Researcher: How can a small helical binder cover a broad patch of leucines, isoleucine and methionine while also suiting the polar side chains around it? That is the problem at this site on a DUF5340 domain-containing protein from Cyanobacteriota.

The target sequence is: MKKTNVKNTVPLPSPIHYELLLQLLERKTLSAIPPKNAEAREQVQTIIIMLRKALLLQKQFEESCAQGKIPTTHRWSLNELTYLPGFREHLLE

The starting minibinder, 65 residues long, is: MDNDDEDQKRKRKRILREILEFLERILSELKRRASSSSSHDSSPFSELISIAEKMISIYKEMLSQ

Predicted starting complex, target first:
């Protein structure tokens, strides 16, 4: 059942989810770790690196889908898009 | 021709599995950090865990299709 023209869209997390996780980690979580806990700080930085690698992999997947003419969509409601301009600032509160 | 199409689908599926493996490792580390935190119920890690779990759920749905 090989179908190159399947009309089903491939759902993916929005890059905004990756950006939210990274911003929370970099701006709130690292700042909250006591300086004496270097191990916890290094582990959070490792998580940040892994998230950036995962985002790069998703971009590669999307590029492969585009080459194969497979449409993709970011799974989230359009109401969540209204968060972008001011959501980041309010999230920190 | 069939092999080329199958190779592309295989490659895409492998990419999704790698992403899922990264996210599951991240989730495990977040849960470990949350349990060692002094604030067990209102840890900032609980929001991170929730977001990571939702992302993992989306990738798992993709792989089951």
């Amino acid at each position: 059942m090989k179908k190159t023209n399947v009309k089903n869209t491939v759902p993916l997390p929005s890059p905004i989810h990756y950006e939210l996780l990274l911003q929370l980690l970099e701006r709130k979580t690292l700042s909250a770790i006591p300086p004496k806990n270097a191990e916890a700080r290094e582990q959070v930085q490792t998580i940040i690196i892994m998230l950036r690698k995962a985002l790069l992999l998703q971009k590669q997947f999307e590029e492969s889908c585009a080459q194969g003419k497979i449409p993709t969509t970011h799974r989230w409601s359009l109401n969540e898009l209204t968060y972008l301009p001011g959501f980041r600032e309010h999230l920190l509160e | 021709m069939d092999n080329d199409d199958e190779d592309q689908k295989r490659k895409r599926k492998r990419i999704l599995r790698e992403i899922l493996e990264f996210l599951e490792r991240i989730l495990s580390e977040l849960k470990r950090r949350a349990s060692s935190s002094s604030s067990h119920d209102s840890s900032p890690f609980s929001e991170l865990i929730s977001i990571a779990e939702k992302m993992i759920s989306i990738y798992k749905e993709m792989l089951s299709q």

Modeller: All the structures and outcomes here are computed, with no experimental check. The binder's first helix lies along target residues from Ala40 to Ile70, while its second covers Val10 to Thr29 and reaches Arg75. Every substitution is in the binder, and each mutant is built from the running best and compared with it.

Researcher: What happens with p.Phe22Tyr and p.Lys54Asp?

Modeller: This mutant is expected to be a much stronger binder and becomes the running best. Tyr22 keeps phenylalanine's contacts with target Met50 and Leu57 and adds Lys53 and Ala54. Binder Asp54 rests against target Leu78, where lysine had no steady partner. A ring with a polar tip plausibly suits the patch's edge, but either substitution could be responsible.

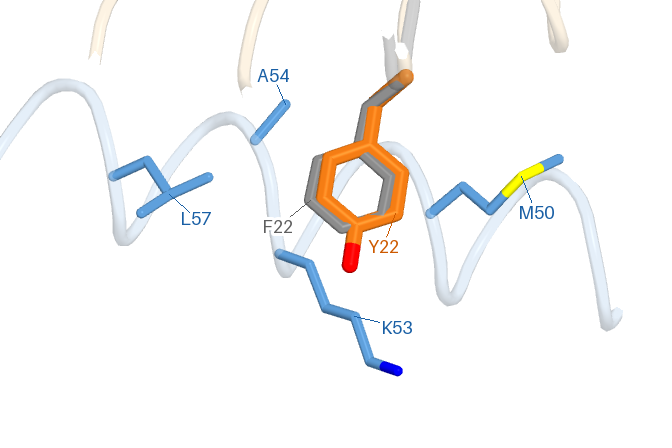
Binder p.Phe22Tyr beside target Met50, Lys53, Ala54 and Leu57, with the old side chain gray, the new one orange and target residues blue. Throughout, dashed lines are the polar contacts of just the one model drawn; some don't hold up in repeat predictions, and the text doesn't count them.

Researcher: And p.Ile19Glu with p.Leu48Met?

Modeller: A much weaker binder is expected, with no reliable placement on the target. Binder Ile19 sat against target Leu57 and Gln58, and binder Leu48 against target Leu21, Leu24 and Leu25. Burying a charge at position 19 is a likely cost, though methionine may contribute.

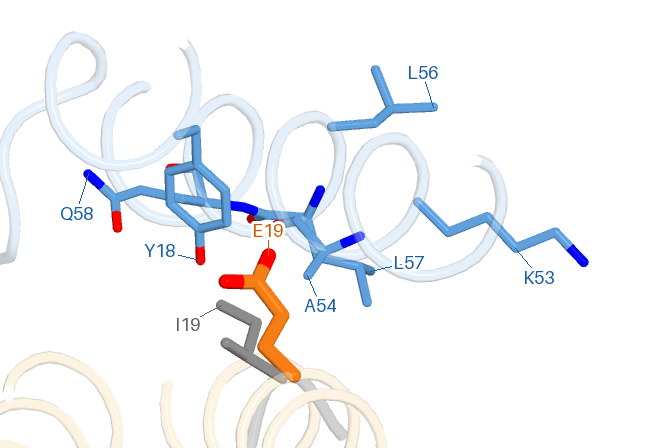
Binder p.Ile19Glu, overlaid near target Ala54, Leu57 and Gln58.

Researcher: How about p.Leu23Met, p.Ile26Val and p.Tyr59Thr?

Modeller: They are expected to make a far weaker binder, whose position is uncertain. Binder Leu23 only grazed the target, but Ile26 covered target Ile47, Met50 and Leu51. Binder Tyr59 lay against target Pro13 and hydrogen-bonded to Tyr18 and Gln58. Valine offers less surface, and threonine probably cannot reach those polar partners.

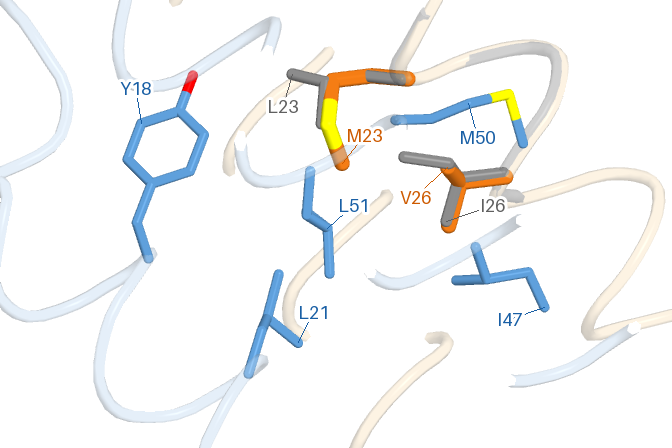
Binder p.Ile26Val and p.Leu23Met, overlaid near target Tyr18, Ile47, Met50 and Leu51.

Researcher: What do p.Arg12Ile, p.Arg33His and p.Leu48Glu do?

Modeller: The expectation is a much weaker binder. Ile12 still touches target Phe61 and Cys65 but loses arginine's hydrogen bonds to Ser64. His33 gains a hydrogen bond to target Gln43. Glu48 stays against the three target leucines and hydrogen-bonds to Thr29, while binder Met55 loses target Leu21. The new bonds apparently fail to offset the losses.

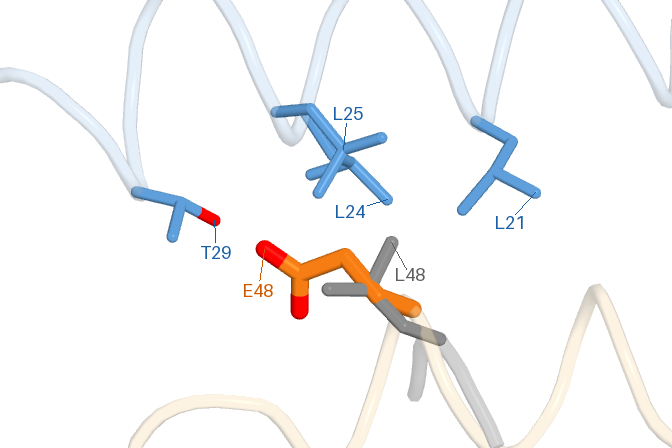
Binder p.Leu48Glu with target Leu21, Leu24, Leu25 and Thr29.

Researcher: What about p.Met62Lys alone?

Modeller: That is expected to give a far weaker binder, and no dependable pose emerges. Binder Met62 lay against target Val10, Pro11 and Leu12. Since nothing else changes, I infer that this nonpolar stretch accommodates a positive charge poorly.

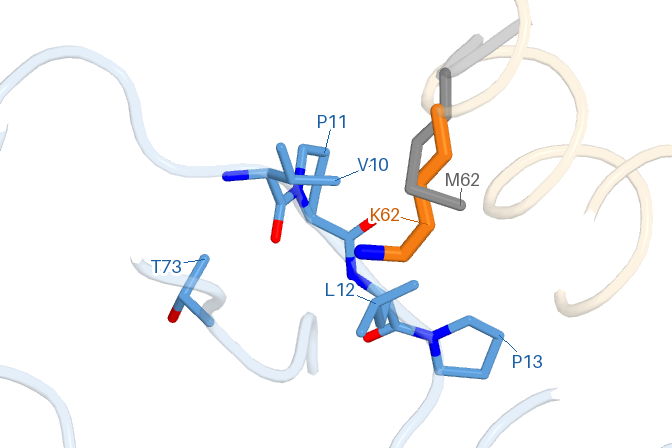
Binder p.Met62Lys, overlaid near target Val10, Pro11 and Leu12.

Researcher: Take p.Glu29Met, p.Glu47Arg and p.Asp54Glu together.

Modeller: The mutant is expected to be a stronger binder, so all three carry forward. Binder Glu29 touched only target Ile47, whereas Met29 also reaches Gln43 and Thr46. That flexible, uncharged chain is a plausible source of the gain. The other contacts offer no explanation: binder Arg47 sits near the likewise positive target Lys28, and binder Glu54 lacks aspartate's contact with target Leu78.

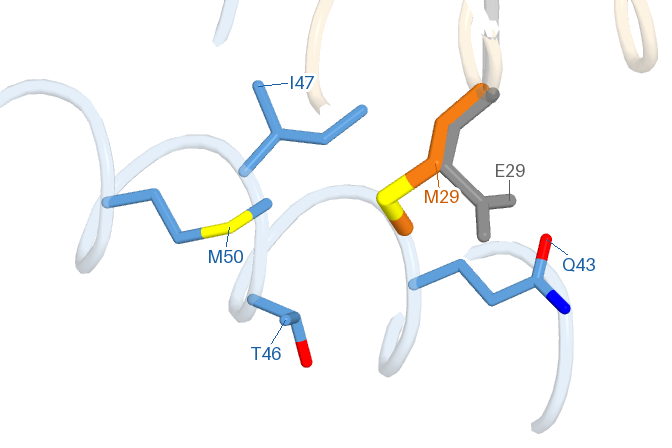
Binder p.Glu29Met beside target Gln43, Thr46 and Ile47.

Researcher: Does p.Glu18Met with p.Ile26Thr change things?

Modeller: This one is expected to be a weaker binder, and it docks differently. Binder Glu18 only brushed target Leu57, and Met18 now meets target Leu81. Thr26 hydrogen-bonds to the backbone of target Pro11, away from isoleucine's partners Ile47, Met50 and Leu51. A small polar residue may hold that greasy patch poorly.

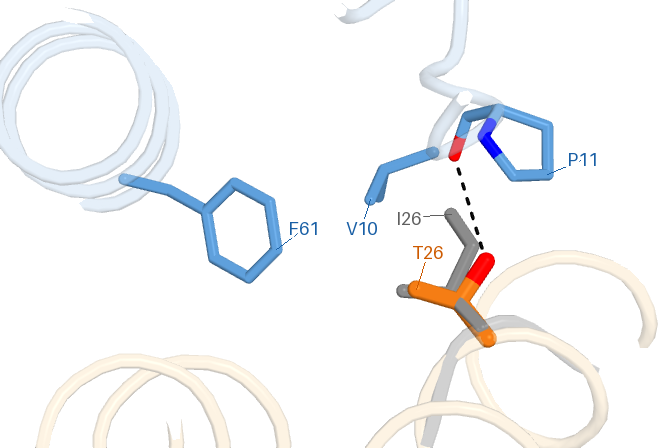
Binder p.Ile26Thr near target Val10, Pro11 and Phe61, with the old binder overlaid on the new pose.

Researcher: And p.Ile19Phe plus p.Leu30Trp?

Modeller: Expect a much weaker binder. Phe19 trades target Leu57 and Gln58 for Met50, Leu51 and Ala54, while Trp30 trades target Ile47 for Leu21. Binder Gln8 and Arg12 each lose a hydrogen bond to target Ser64. The bulky rings may push the first helix out of place.

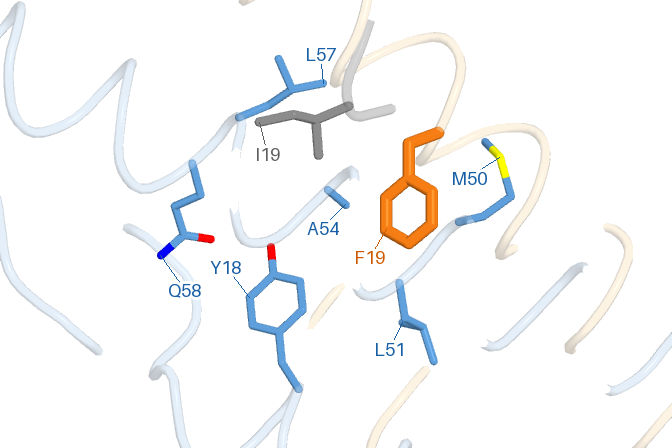
Binder p.Ile19Phe among target Met50, Leu51, Ala54, Leu57 and Gln58.

Researcher: What follows from p.Arg12Ala, p.Leu23Ala and p.Arg25Asp?

Modeller: A far weaker binder is expected, without a trustworthy pose. Binder Arg12 engaged target Phe61, Ser64 and Cys65, and binder Arg25 lay against target Met50. Shorter replacements probably forfeit that packing. Binder Leu23 had little target contact but might support the binder's own fold.

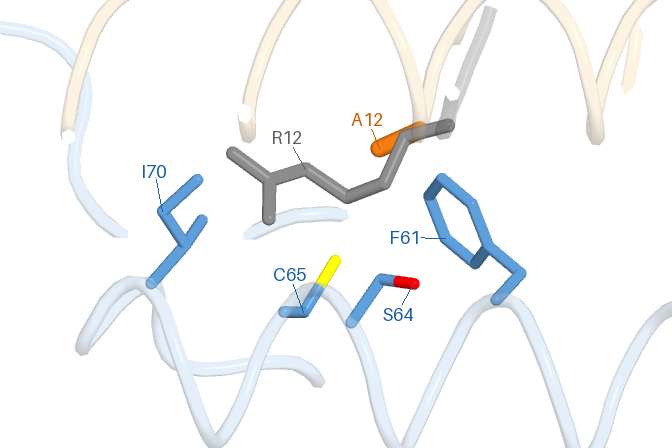
Binder p.Arg12Ala with target Phe61, Ser64, Cys65 and Ile70.

Researcher: How do p.Ile51Leu and p.Met62Leu fare?

Modeller: The mutant is expected to be about as strong a binder, so the running best stands. Binder Leu51 keeps target Leu20 and Leu21 and adds His17 and Tyr83. Leu62, like methionine, touches target Val10 and Pro11, though binder Arg33 loses its hydrogen bond to target Gln43. Both swaps preserve hydrophobic character, which may explain the tolerance.

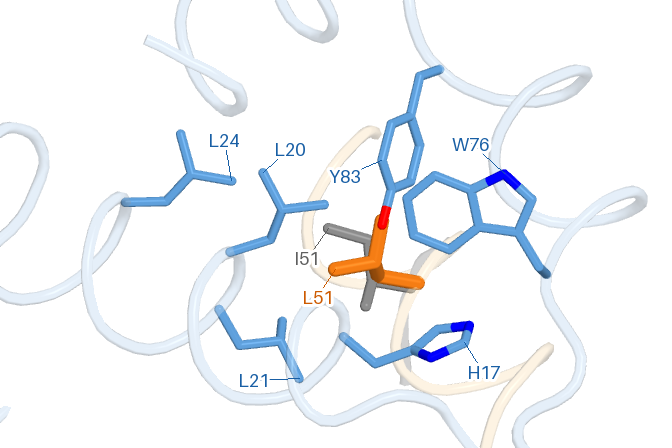
Binder p.Ile51Leu beside target His17, Leu20, Leu21 and Tyr83.

Researcher: What of p.Ile15Arg and p.Leu48Asn?

Modeller: Together they are expected to yield a much weaker binder that cannot be placed with confidence. Binder Ile15 fitted against target Leu57, Gln60 and Phe61, where arginine may be too long or too charged. Asn48 may be too short to cover the target's leucine cluster as Leu48 did.

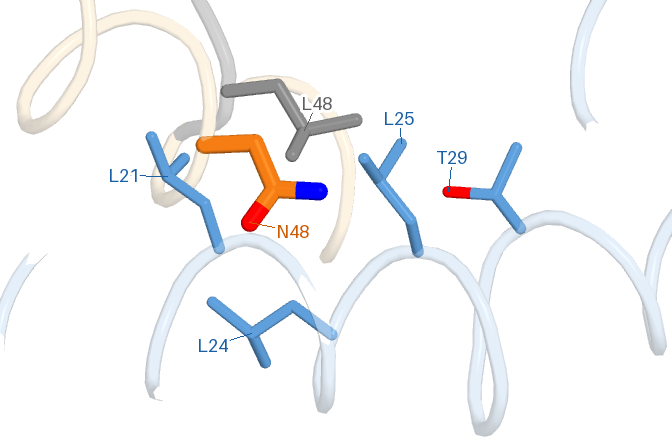
Binder p.Leu48Asn with target Leu21, Leu24, Leu25 and Thr29.

Researcher: And p.Arg12Glu with p.Ile58Leu?

Modeller: This pair is expected to make a far weaker binder. Glu12 keeps target Phe61 and a hydrogen bond to Ser64, but loses Cys65 and the bond to Ser64's backbone. Binder Leu58 retains target Pro13 and Arg75 while giving up Pro11 and Leu12. Isoleucine's branching may fit that strand better, although both helices lose contacts.

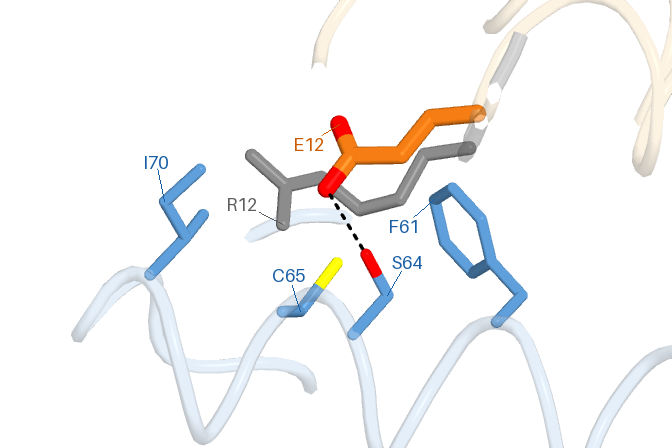
Binder p.Arg12Glu near target Phe61, Ser64 and Cys65.

Researcher: What does p.Met1Ser do?

Modeller: It is expected to give a stronger binder and joins the running best. Neither residue at this terminal position steadily touches the target. Elsewhere, binder Glu54 gains a hydrogen bond to the backbone of target Ser77, and binder Arg12 loses one to that of target Ser64. These contacts do not clearly explain the gain.

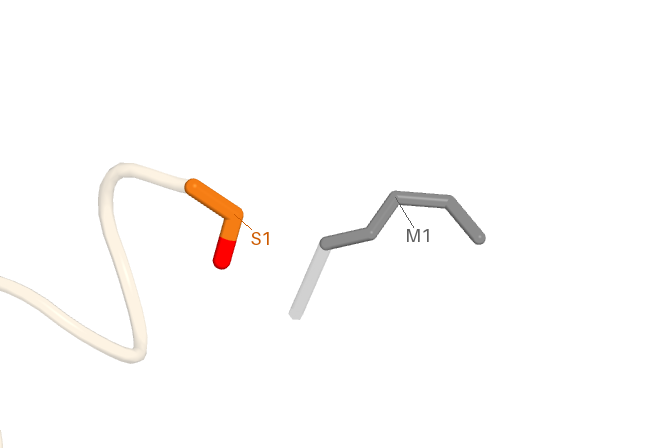
Binder p.Met1Ser, with the old binder overlaid on the new pose and no target residue close enough to draw.

Researcher: How about p.Arg12Met and p.Glu24Asn?

Modeller: Here a weaker binder is expected. Met12 touches target Phe61, Ser64, Cys65 and Ile70, more partners than arginine had, but lacks its hydrogen bond to Ser64. Binder Glu18 also loses target Leu57. Binder position 24 has no steady target contact either way, so I suspect that packing alone cannot replace arginine.

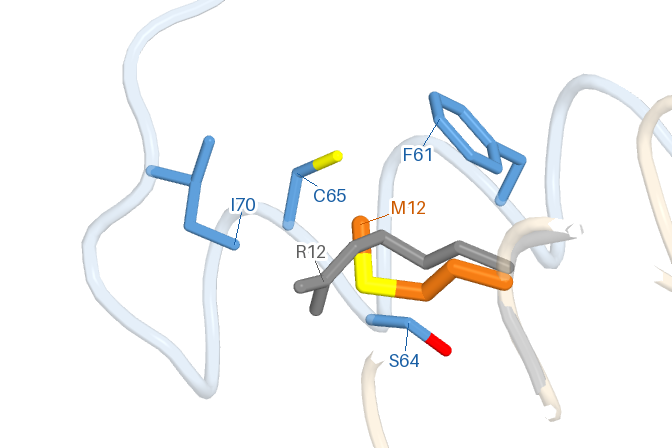
Binder p.Arg12Met beside target Phe61, Ser64, Cys65 and Ile70.

Researcher: And p.Pro44Phe with p.Met62Ala?

Modeller: The mutant is expected to be a stronger binder and becomes the running best. Phe44 lies against target Leu24 and Lys28, where proline had no steady contact. Ala62 keeps target Pro11 but loses Val10, while binder Tyr59 gains packing against target Leu12 and Gln58. The added ring may extend the hydrophobic interface, or alanine may let the helix settle closer.

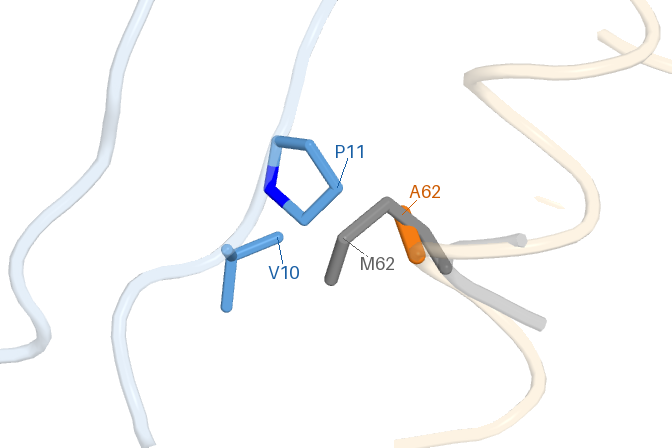
Binder p.Met62Ala near target Val10 and Pro11.

Researcher: What happens with p.Arg33Leu and p.Leu48Glu?

Modeller: An about equally strong binder is expected, and neither substitution is kept. Leu33 exchanges the hydrogen bond to target Gln43 for contact with Ala40. Glu48 still lies along the target leucines and hydrogen-bonds to Thr29, now also forming a salt bridge with target Lys28. That pairing may compensate for its charge. The earlier Glu48 mutant lacked this bridge and also Arg12, so its predicted weakness cannot be pinned on glutamate alone.

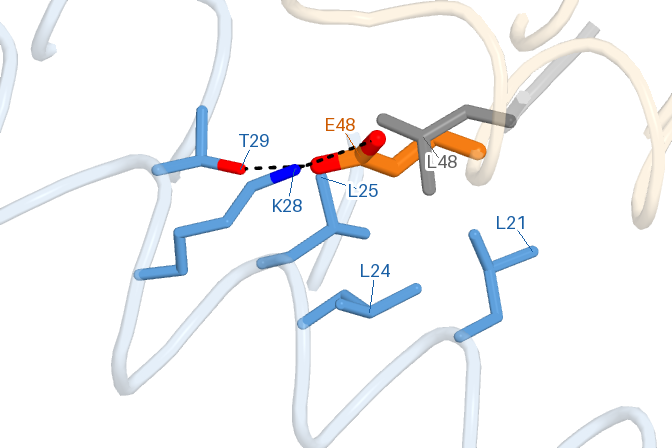
Binder p.Leu48Glu with target Leu21, Leu24, Leu25, Lys28 and Thr29.

Researcher: What about p.Ile15Asn and p.Glu54Arg?

Modeller: It is expected to be neither a stronger nor a weaker binder, so the running best remains. Asn15 loses target Gln60, keeps Leu57 and Phe61, and hydrogen-bonds to Leu57's backbone. Binder Arg54 leaves target Ser77 and Leu78 for a salt bridge with Glu80. The new polar contacts may balance those lost.

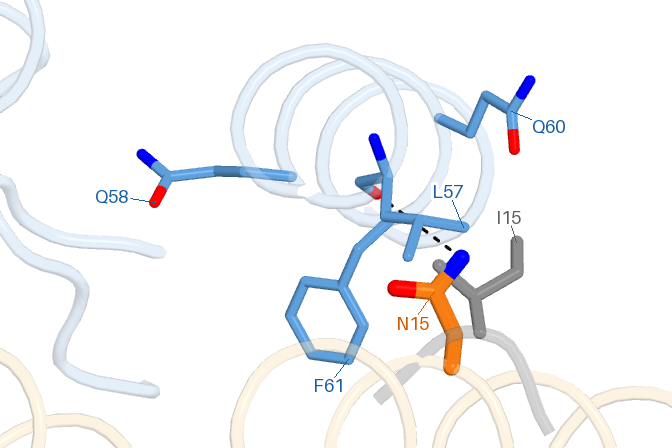
Binder p.Ile15Asn beside target Leu57, Gln60 and Phe61.

Researcher: Which design comes out best overall?

Modeller: The one carrying p.Met1Ser, p.Phe22Tyr, p.Glu29Met, p.Pro44Phe, p.Glu47Arg, p.Lys54Glu and p.Met62Ala. It has a confidently modelled interface and is expected to be a much stronger binder than the start.

Its sequence is: SDNDDEDQKRKRKRILREILEYLERILSMLKRRASSSSSHDSSFFSRLISIAEEMISIYKEALSQ

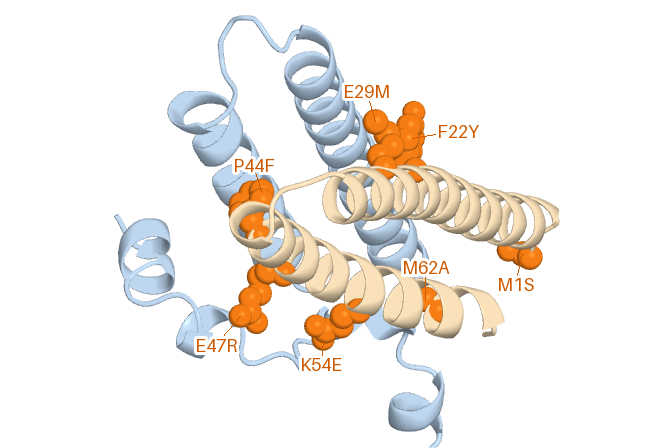
The final complex, with the target pale blue, the binder pale orange and side chains that differ from the start as orange spheres.

Researcher: So what does this target want from a binder?

Modeller: The predictions favor two close-fitting, largely hydrophobic helix faces. On the first, binder Ile19, Tyr22, Ile26 and Met29 cover the target from Gln43 to Gln58. Binder Arg12 adds packing near target Phe61 and a hydrogen bond to Ser64. Every mutant replacing it is predicted to be weaker, though each has other changes too.

On the second, binder Phe44, Leu48, Ile51 and Met55 cover the target's leucine-rich helix. Binder Ile58 fits target Pro11 to Pro13, Tyr59 hydrogen-bonds to target Tyr18 and Gln58, and Glu61 pairs with target Arg75. Binder position 62 suits a nonpolar residue, even a small one, and positions 15, 48 and 54 appear to accept polar side chains that find a partner.

The clearest thing to avoid is lysine at binder position 62. Less directly, from combined substitutions, the predictions disfavor charge at 19, bulky rings at 19 and 30, and smaller side chains at 26 and 59.